Scientist: The target is a DUF4468 domain-containing protein from Solitalea: MIKKYCITLKRIAMKKLVISLTGGLFFYLSLINSSNAQVILPEVTVTGSNSYITLNEKLYKTFNHIFKEASDIKWYGVDKNFVAKFMMNEQKNQVAFTKNGTMIYHLTYGFEKNLPKDVRAQVKRRYFDYTIMSVVNLKQDNRNIWLINLHDAVNIIGLRVEDGSMDEMEKYFKQTNEAVAAYK

The starting design is a 66-residue minibinder: MDDDFFDDDLLDELANLMDDKIPLKLIIMIVFYLMLKAGGINPKEEKKLEKQLKEEIKKAKERRKQ

Co-folded model of the target and the binder:
């Protein structure tokens, strides 16, 4: 919690510094434009060690090129790789990169309304008595996979949809005891 | 519907797998675990899924040593 506040405050302070000096630093900003060393790099929370590092410039530029509309961006160092959690198009996103800027995976979290029309129709045809509780879009390499959490009265299904193929990956019971299934 | 959708303990396990070629199977298992945990899976099924996930992580670590 304290780490999240420190990152947020640091980013806000840097923006206010730039804004508050607009009138006085206009001359300085024109001099600084010849030096690309003015890029403000975000802080990265190192998972498992209560420490921070600075995101490398190559990865920052790669991220911003791919996710131009990202907001509320938080960076985490996970082993030798980097994870960004951010908001885009009112959906939570998570992307993992190597330090060299190679994308490892991209997750977009959503709900039934975020499914492509054809995917939603395919699911509803086979699982018409189920509720689509949540969805995740997984992109890795050239693959685009929909992971779907389906519930009915007693079952939870993990469904995978990719390129028109639909596979039931996991099936679980909802009940915490024998009486739970009877309440529906 | 917790803002902290990403489990810190699973971040450490995922970090051990993110080295080169994270098997797609493991990514999918982790995503389903997180989706189900956030949606309120019963504790018995959560424990079963955690055990399965830990075993698949162990297998992936053994393969990387070769």
């Amino acid at each position: 919690m304290i780490k999240k506040y420190c990152i947020t405050l640091k980013r806000i302070a840097m923006k206010k510094l730039v804004i508050s000096l607009t009138g006085g630093l206009f001359f300085y900003l024109s001099l600084i434009n010849s030096s690309n060393a003015q890029v403000i790099l975000p802080e990265v929370t190192v998972t498992g060690s209560n420490s921070y590092i600075t995101l490398n410039e190559k990865l920052y530029k790669t991220f911003n090129h791919i996710f131009k509309e990202a907001s509320d961006i938080k960076w985490y160092g996970v082993d030798k790789n980097f994870v960004a959690k951010f908001m885009m198009n009112e959906q939570k996103n998570q992307v993992a990169f190597t330090k060299n800027g190679t994308m490892i995976y991209h997750l977009t979290y959503g709900f039934e309304k975020n499914l492509p029309k054809d995917v939603r129709a395919q699911v509803k045809r086979r699982y018409f008595d189920y509720t689509i509780m949540s969805v995740v879009n997984l992109k890795q390499d050239n693959r685009n996979i929909w992971l779907i959490n389906l519930h009915d009265a007693v079952n939870i299904i993990g469904l995978r949809v990719e390129d028109g193929s639909m596979d039931e990956m996991e099936k679980y019971f909802k009940q915490t005891n024998e009486a739970v299934a009877a309440y529906k | 519907m917790d803002d902290d959708f990403f489990d810190d303990d699973l971040l450490d396990e995922l970090a051990n797998l993110m080295d080169d070629k994270i098997p797609l199977k493991l990514i999918i298992m982790i995503v389903f675990y997180l989706m189900l945990k956030a949606g309120g899976i019963n504790p018995k099924e959560e424990k079963k899924l955690e055990k399965q996930l830990k075993e698949e992580i162990k297998k992936a670590k053994e393969r990387r040593k070769q």

Where does it sit?

Colleague: Mostly across the target's beta strands. The binder's first helix lies by target Val78, Ile104 and Tyr105, and its second covers Val136, Leu138 and Leu147, extending toward Met169 and Tyr172. The structures are models, and computation, not measurement, decides whether a change strengthens, weakens or maintains binding. Each design is compared with the template, the best one so far.

Scientist: Take F32I with M35Y, in the second helix. Binder Phe32 rests on target Leu147, Gly158, Leu159 and Met169, while Met35 lies against Ser134 to Val136 and Leu147 to Asn149.

Colleague: The pair underperforms badly in silico. Ile32 reaches only target Met169 and Glu170. Tyr35 hydrogen-bonds to the Val136 backbone but loses Ser134 and Val135. A rigid ring may fit these strands less well than flexible methionine, though either substitution could be responsible.

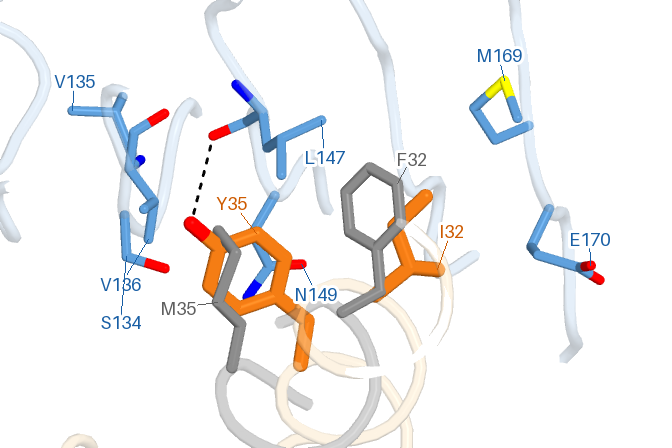
M35Y and F32I near target Val136, Leu147 and Met169, with old side chains gray, new ones orange and target residues blue. Each close-up shows one of several predicted models, with close polar atoms joined by dashes; the text follows the consensus of the predictions, so the two can differ.

Scientist: What about F5M and I22S? Both are in binder loops, Phe5 against target Tyr109 and Ile22 against Ile104.

Colleague: The predicted effect is neutral. Met5 finds no lasting partner and Ser22 only grazes target Gln140. A new salt bridge from binder Asp8 to target Lys85 may compensate, or the old contacts may matter little.

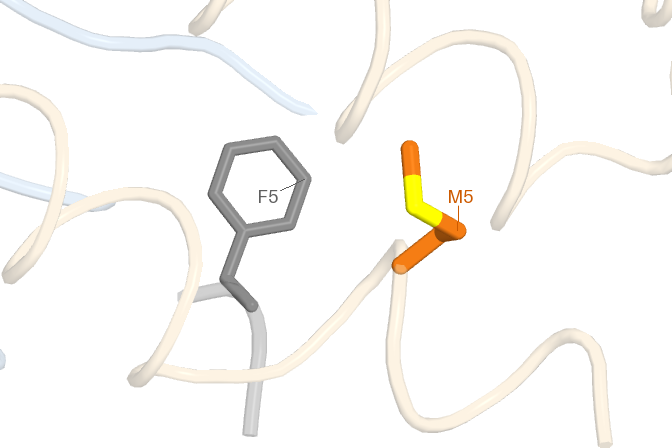
F5M, with the old binder laid onto the new pose and no target residue close enough to draw.

Scientist: And D3S with I22V? Binder Asp3 makes a backbone hydrogen bond to target Lys92, and Ile22 has that Ile104 contact.

Colleague: The design comes out level in the prediction. Ser3 hardly reaches Lys92, while Val22 keeps Ile104 and adds a backbone hydrogen bond to target Gln140. A smaller branched side chain seems adequate there.

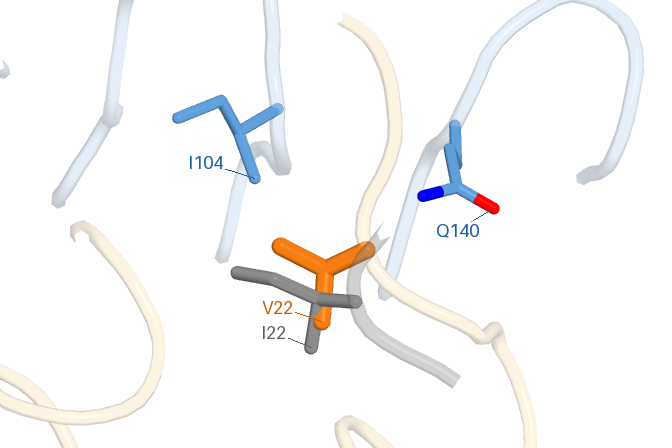
I22V beside target Ile104 and Gln140.

Scientist: Suppose F5H accompanies L11R. Binder Phe5 touches target Tyr109, and Leu11, in the first helix, has no consistent partner.

Colleague: That is expected to reduce affinity. Arg11 reaches target Tyr76, but His5 makes no stable contact, and binder Ile22 and Ile27 lose target Ile104 and Tyr105. Since the F5M design also loses Tyr109 without penalty, I suspect the arginine, though it isn't isolated.

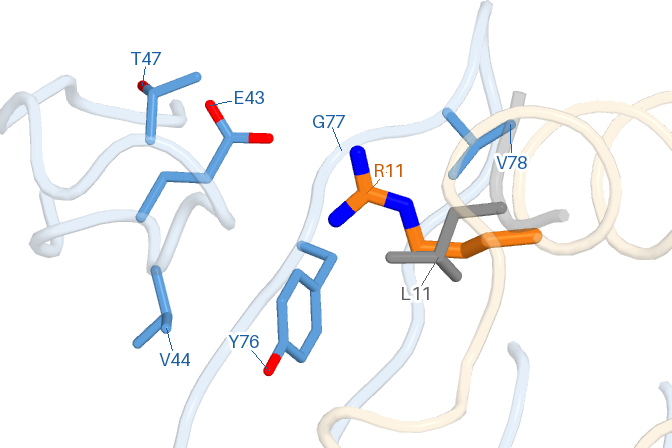
L11R near target Tyr76, Gly77 and Val78.

Scientist: Binder Gly39, in the second helix, holds no regular contact. What does G39N do?

Colleague: Predicted binding is essentially unchanged. Asn39 brushes target Met133, Asn149 and Ile156, so there appears to be room for a side chain but little reward. The starting design remains the template.

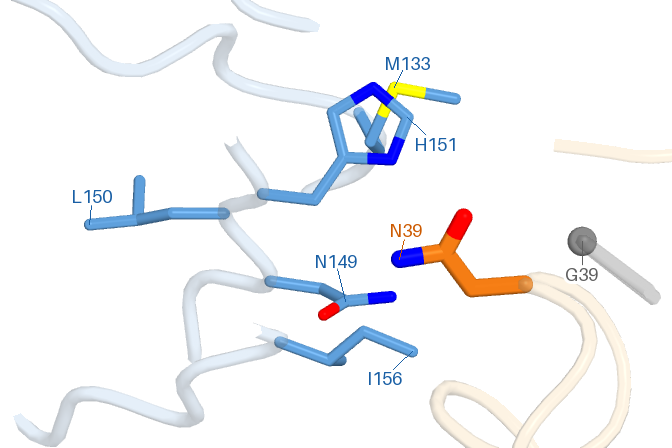
G39N near target Met133, Asn149 and Ile156.

Scientist: How do A15L and N16S fare? In the first helix, Ala15 touches target Val78, and Asn16 has no firm contact.

Colleague: They outperform the template in silico, and both carry forward. Leu15 spans target Val78, Ala96, Ile104 and Tyr105, with a backbone hydrogen bond to Asn81, while Ser16 just skims Val78 and Asp79. Leucine probably fills a hydrophobic hollow that alanine leaves partly empty, although serine may contribute.

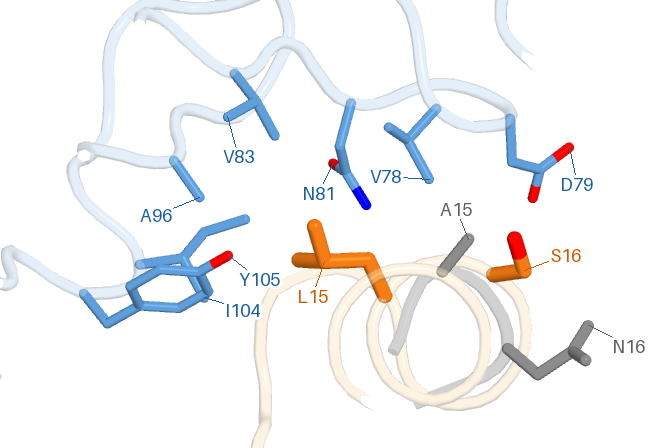
A15L and N16S near target Val78, Asp79, Ala96, Ile104 and Tyr105.

Scientist: On that template, consider I28W and G39T. Binder Ile28 meets target Leu138, Leu147 and Arg160, and Gly39 lies loosely by Asn149, His151 and Ile156.

Colleague: Expected affinity stays about the same. Trp28 trades Leu138 for target Met169, and Thr39 hydrogen-bonds to Asn149 and leans on Ile156. The site seems to accept the extra bulk without a net gain.

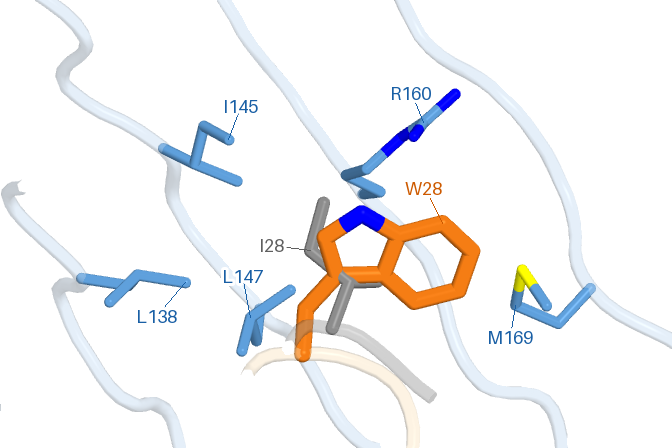
I28W among target Leu138, Leu147, Arg160 and Met169.

Scientist: What happens with L15E, replacing the leucine that spans target Val78, Ala96, Ile104 and Tyr105?

Colleague: It is predicted to destabilize the complex. Glu15 keeps no persistent contact, and the binder settles in a different position. Burying a carboxylate among hydrophobic groups means stripping away its water, which probably explains why it leaves the hollow.

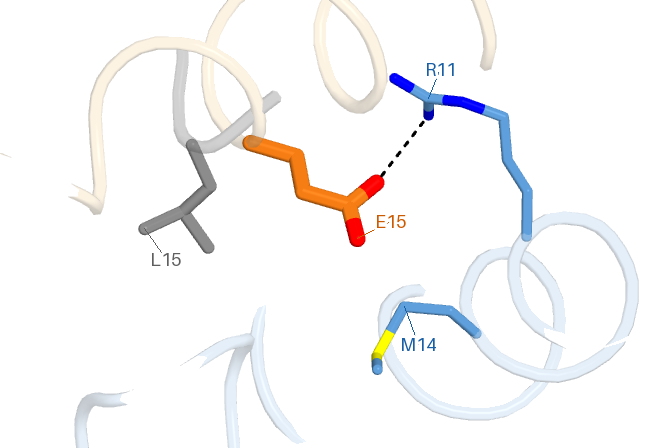
L15E near target Arg11 and Met14, with the old binder laid onto the new pose.

Scientist: Binder Ile27, in the second helix, sits against target Tyr105 and Leu138. What of I27L?

Colleague: It comes out ahead in the prediction and joins the template. Leu27 has the same partners, so its contacts don't explain the gain. Leucine generally suits helices better than isoleucine, which may help, as may a new hydrogen bond from binder Asp19 to target Asn81.

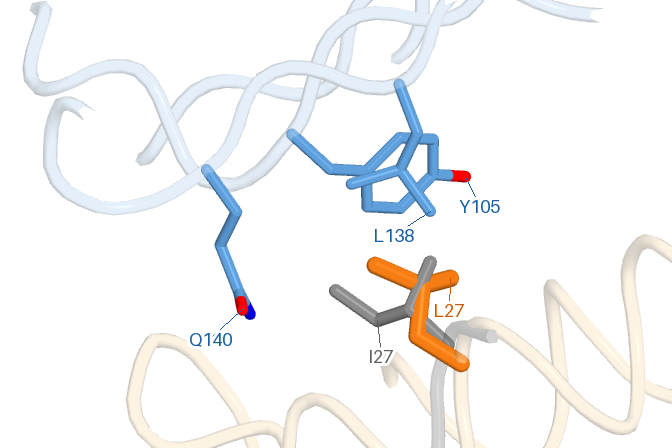
I27L beside target Tyr105, Leu138 and Gln140.

Scientist: Now F32R with G39N. Binder Phe32 still covers target Leu147, Gly158, Leu159 and Met169, and Gly39 has no dependable partner.

Colleague: The pair performs on a par with the template in silico. Arg32 keeps Leu147 and Met169 and forms a salt bridge with target Glu170. Asn39 touches Met133 and hydrogen-bonds to Ser134 and Asn149. These polar gains may simply offset the lost ring contacts.

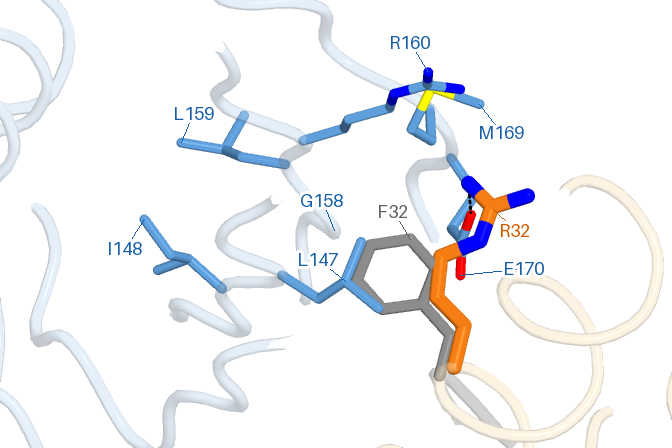
F32R near target Leu147, Met169 and Glu170.

Scientist: And F32R alone, taking the ring off those same residues?

Colleague: The predicted effect is again neutral, so the arginine needs no help from Asn39. It touches target Met169 and pairs with Glu170. Its long chain and charge apparently stand in for the ring at this partly polar spot.

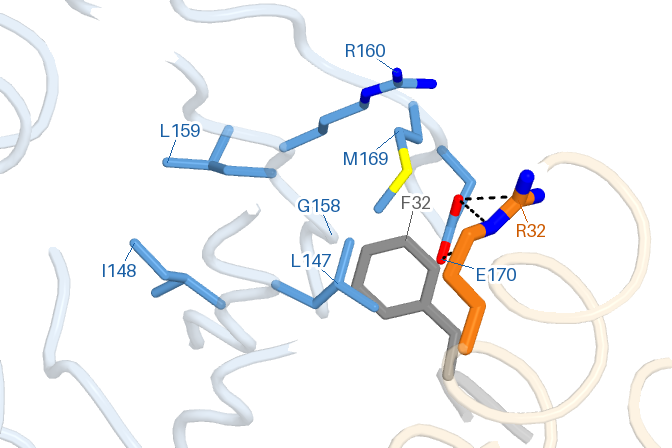
F32R alone, near target Met169 and Glu170.

Scientist: Next, L15D and L49F. Binder Leu15 now contacts target Val78, Asn81, Ala96 and Ile104, while Leu49, in the third helix, touches Tyr172.

Colleague: A large loss of affinity is expected. Phe49 keeps Tyr172, but the binder moves, leaving Asp15 against target Met14 and near the like charge of Asp79. Given the glutamate result, aspartate is the likelier cause, through lost hydrophobic contact and repulsion.

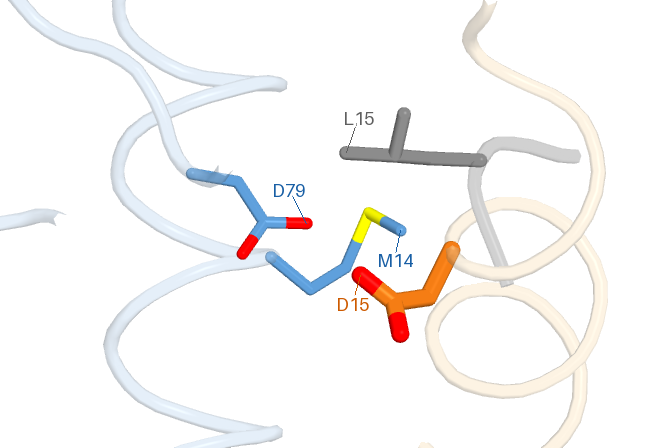
L15D near target Met14 and Asp79, with the old binder laid onto the new pose.

Scientist: L15F puts a larger hydrophobic group in that hollow by target Val78 and Ile104. How does it compare?

Colleague: It comes out behind in the prediction. Phe15 touches target Val78, Asp79, Asn81, Val83, Ile104 and Tyr105, but binder Asp12 loses Val78, and Asp19 loses Lys80 and Asn81. The ring may be too bulky for its neighbours to stay seated.

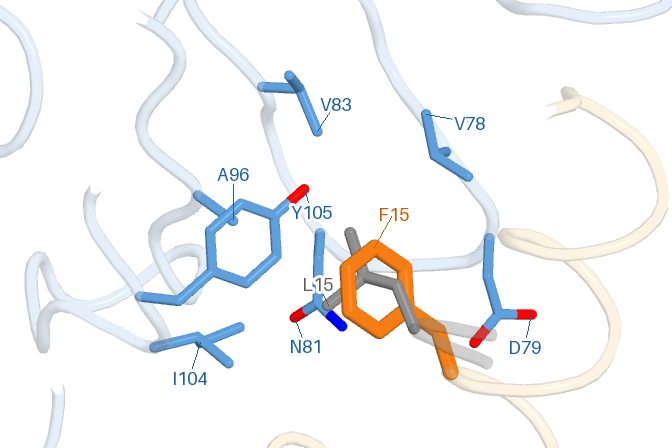
L15F among target Val78, Asn81, Val83, Ile104 and Tyr105.

Scientist: What about D4I with L11V? Binder Asp4, in the opening loop, touches target Lys92, and Leu11 now grazes Gln94, Tyr105 and Leu107.

Colleague: The predicted effect is negative. Ile4 lets go of Lys92, and Val11 only skims Gln94 and Tyr105. Removing an acid beside a lysine could cost something, as could valine's poor fit to helices; this design can't separate them.

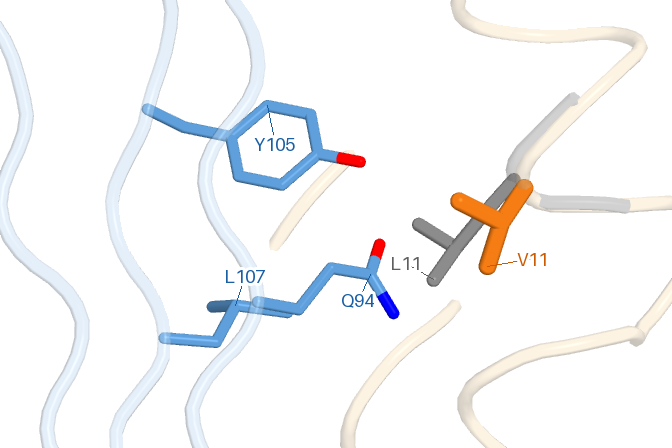
L11V near target Gln94, Tyr105 and Leu107.

Scientist: And L11I alone, where leucine makes those same light contacts?

Colleague: It matches the template in silico. Ile11 sits more firmly against target Tyr105, but binder Leu15 loses Ala96, so the changes may cancel. Side-chain branching near the backbone seems tolerable here.

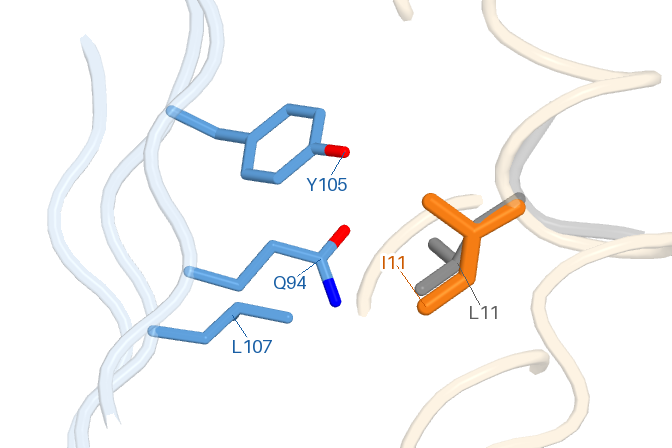
L11I near target Gln94, Tyr105 and Leu107.

Scientist: Take L15I with I28Y. Binder Leu15 occupies the hollow by target Val78, Ala96 and Ile104, and Ile28 rests on Leu147 and Arg160.

Colleague: Together they are predicted to destabilize the complex. Ile15 contacts target Val78, Asn81 and Tyr105 but misses Ala96 and Ile104, while Tyr28 adds Ile145 and Met169. The Trp28 design holds level, so isoleucine's shape is the more plausible problem, though tyrosine isn't cleared.

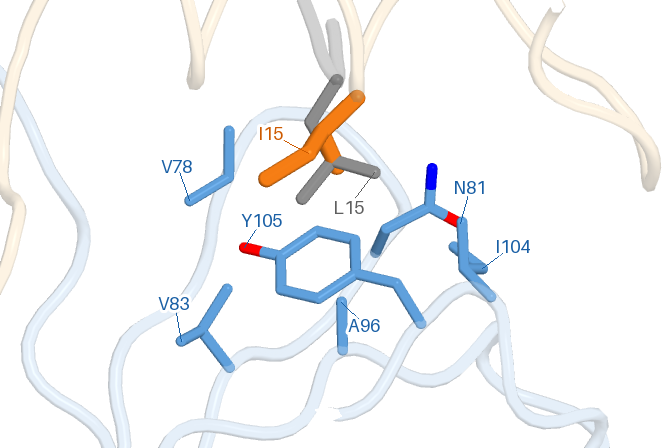
L15I near target Val78, Asn81, Ala96, Ile104 and Tyr105.

Scientist: How about S16H and I28D? Binder Ser16 lightly touches target Val78 and Asp79, and Ile28 still meets Leu147 and Arg160.

Colleague: This design underperforms in silico. His16 merely brushes Asp79. Asp28 forms a salt bridge with Arg160, but both it and binder Phe32 lose target Leu147. The charge pair probably can't repay that hydrophobic loss, although histidine may share responsibility.

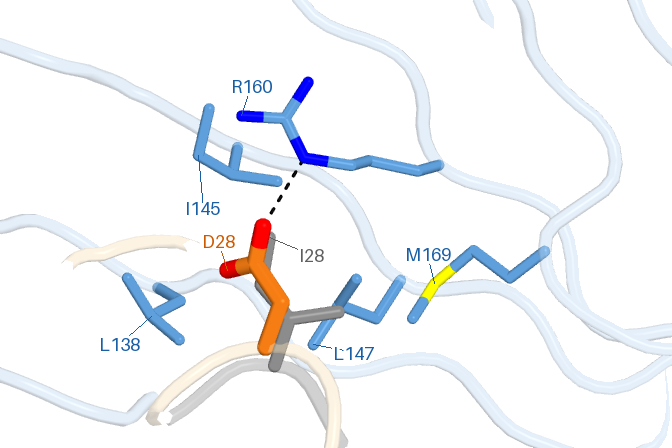
I28D near target Leu147 and Arg160.

Scientist: And S16K with L36K? Binder Ser16 has those faint contacts with target Val78 and Asp79, and Leu36, in the second helix, lies against Tyr172.

Colleague: The pair is expected to enhance affinity and becomes the template. Lys16 rests against Val78, and Lys36 keeps Tyr172 while forming a salt bridge with target Glu170. Lysine's long hydrocarbon stem can preserve packing as its tip finds an acid, a plausible reason, though neither substitution appears alone.

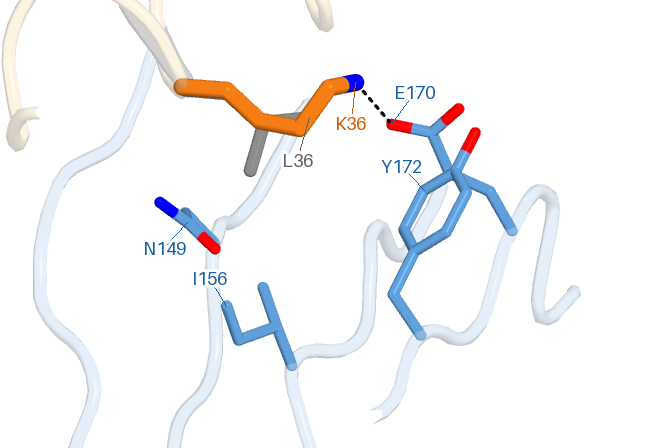
L36K beside target Glu170 and Tyr172.

Scientist: Which design is best overall?

Colleague: That one, carrying A15L, N16K, I27L and L36K relative to the start. It comes out far ahead of the starting design in the prediction, with a confidently modelled interface. Its sequence is: MDDDFFDDDLLDELLKLMDDKIPLKLLIMIVFYLMKKAGGINPKEEKKLEKQLKEEIKKAKERRKQ

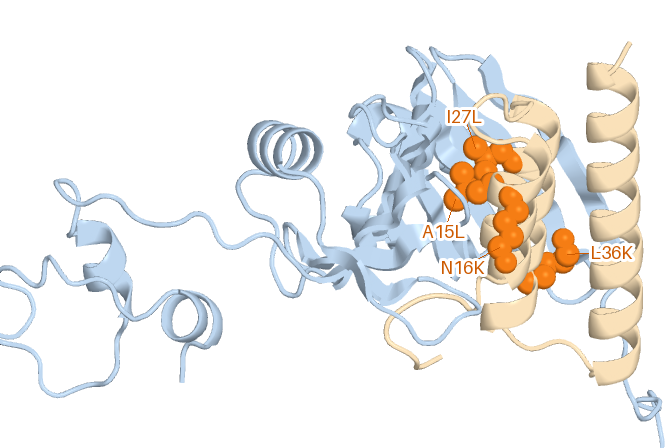
The final complex, with the target pale blue, the binder pale orange and side chains that differ from the start as orange spheres.

Scientist: So what does this target want from a binder?

Colleague: The predictions favor hydrophobic side chains of the right shape across its strands. At binder position 15, leucine suits the hollow formed by target Val78, Ala96, Ile104 and Tyr105, and leucine at 27 is preferred to isoleucine against Tyr105 and Leu138. Ile28, Val31, Phe32 and Met35 surround target Leu147, with Leu24 nearby on Leu138 and Ile145, although positions 24 and 31 are untested.

At the margins, they favor long, positively charged side chains: the lysines at 16 and 36 help as a pair, and arginine at 32 is tolerated, with both 32 and 36 able to reach target Glu170. Binder positions 22 and 39 appear permissive.

They disfavor acids or phenylalanine at 15 and the F32I and M35Y combination. Less certainly, they argue against isoleucine at 15, arginine at 11 and aspartate at 28. Here a new polar contact looks most useful when the hydrophobic packing beside it survives.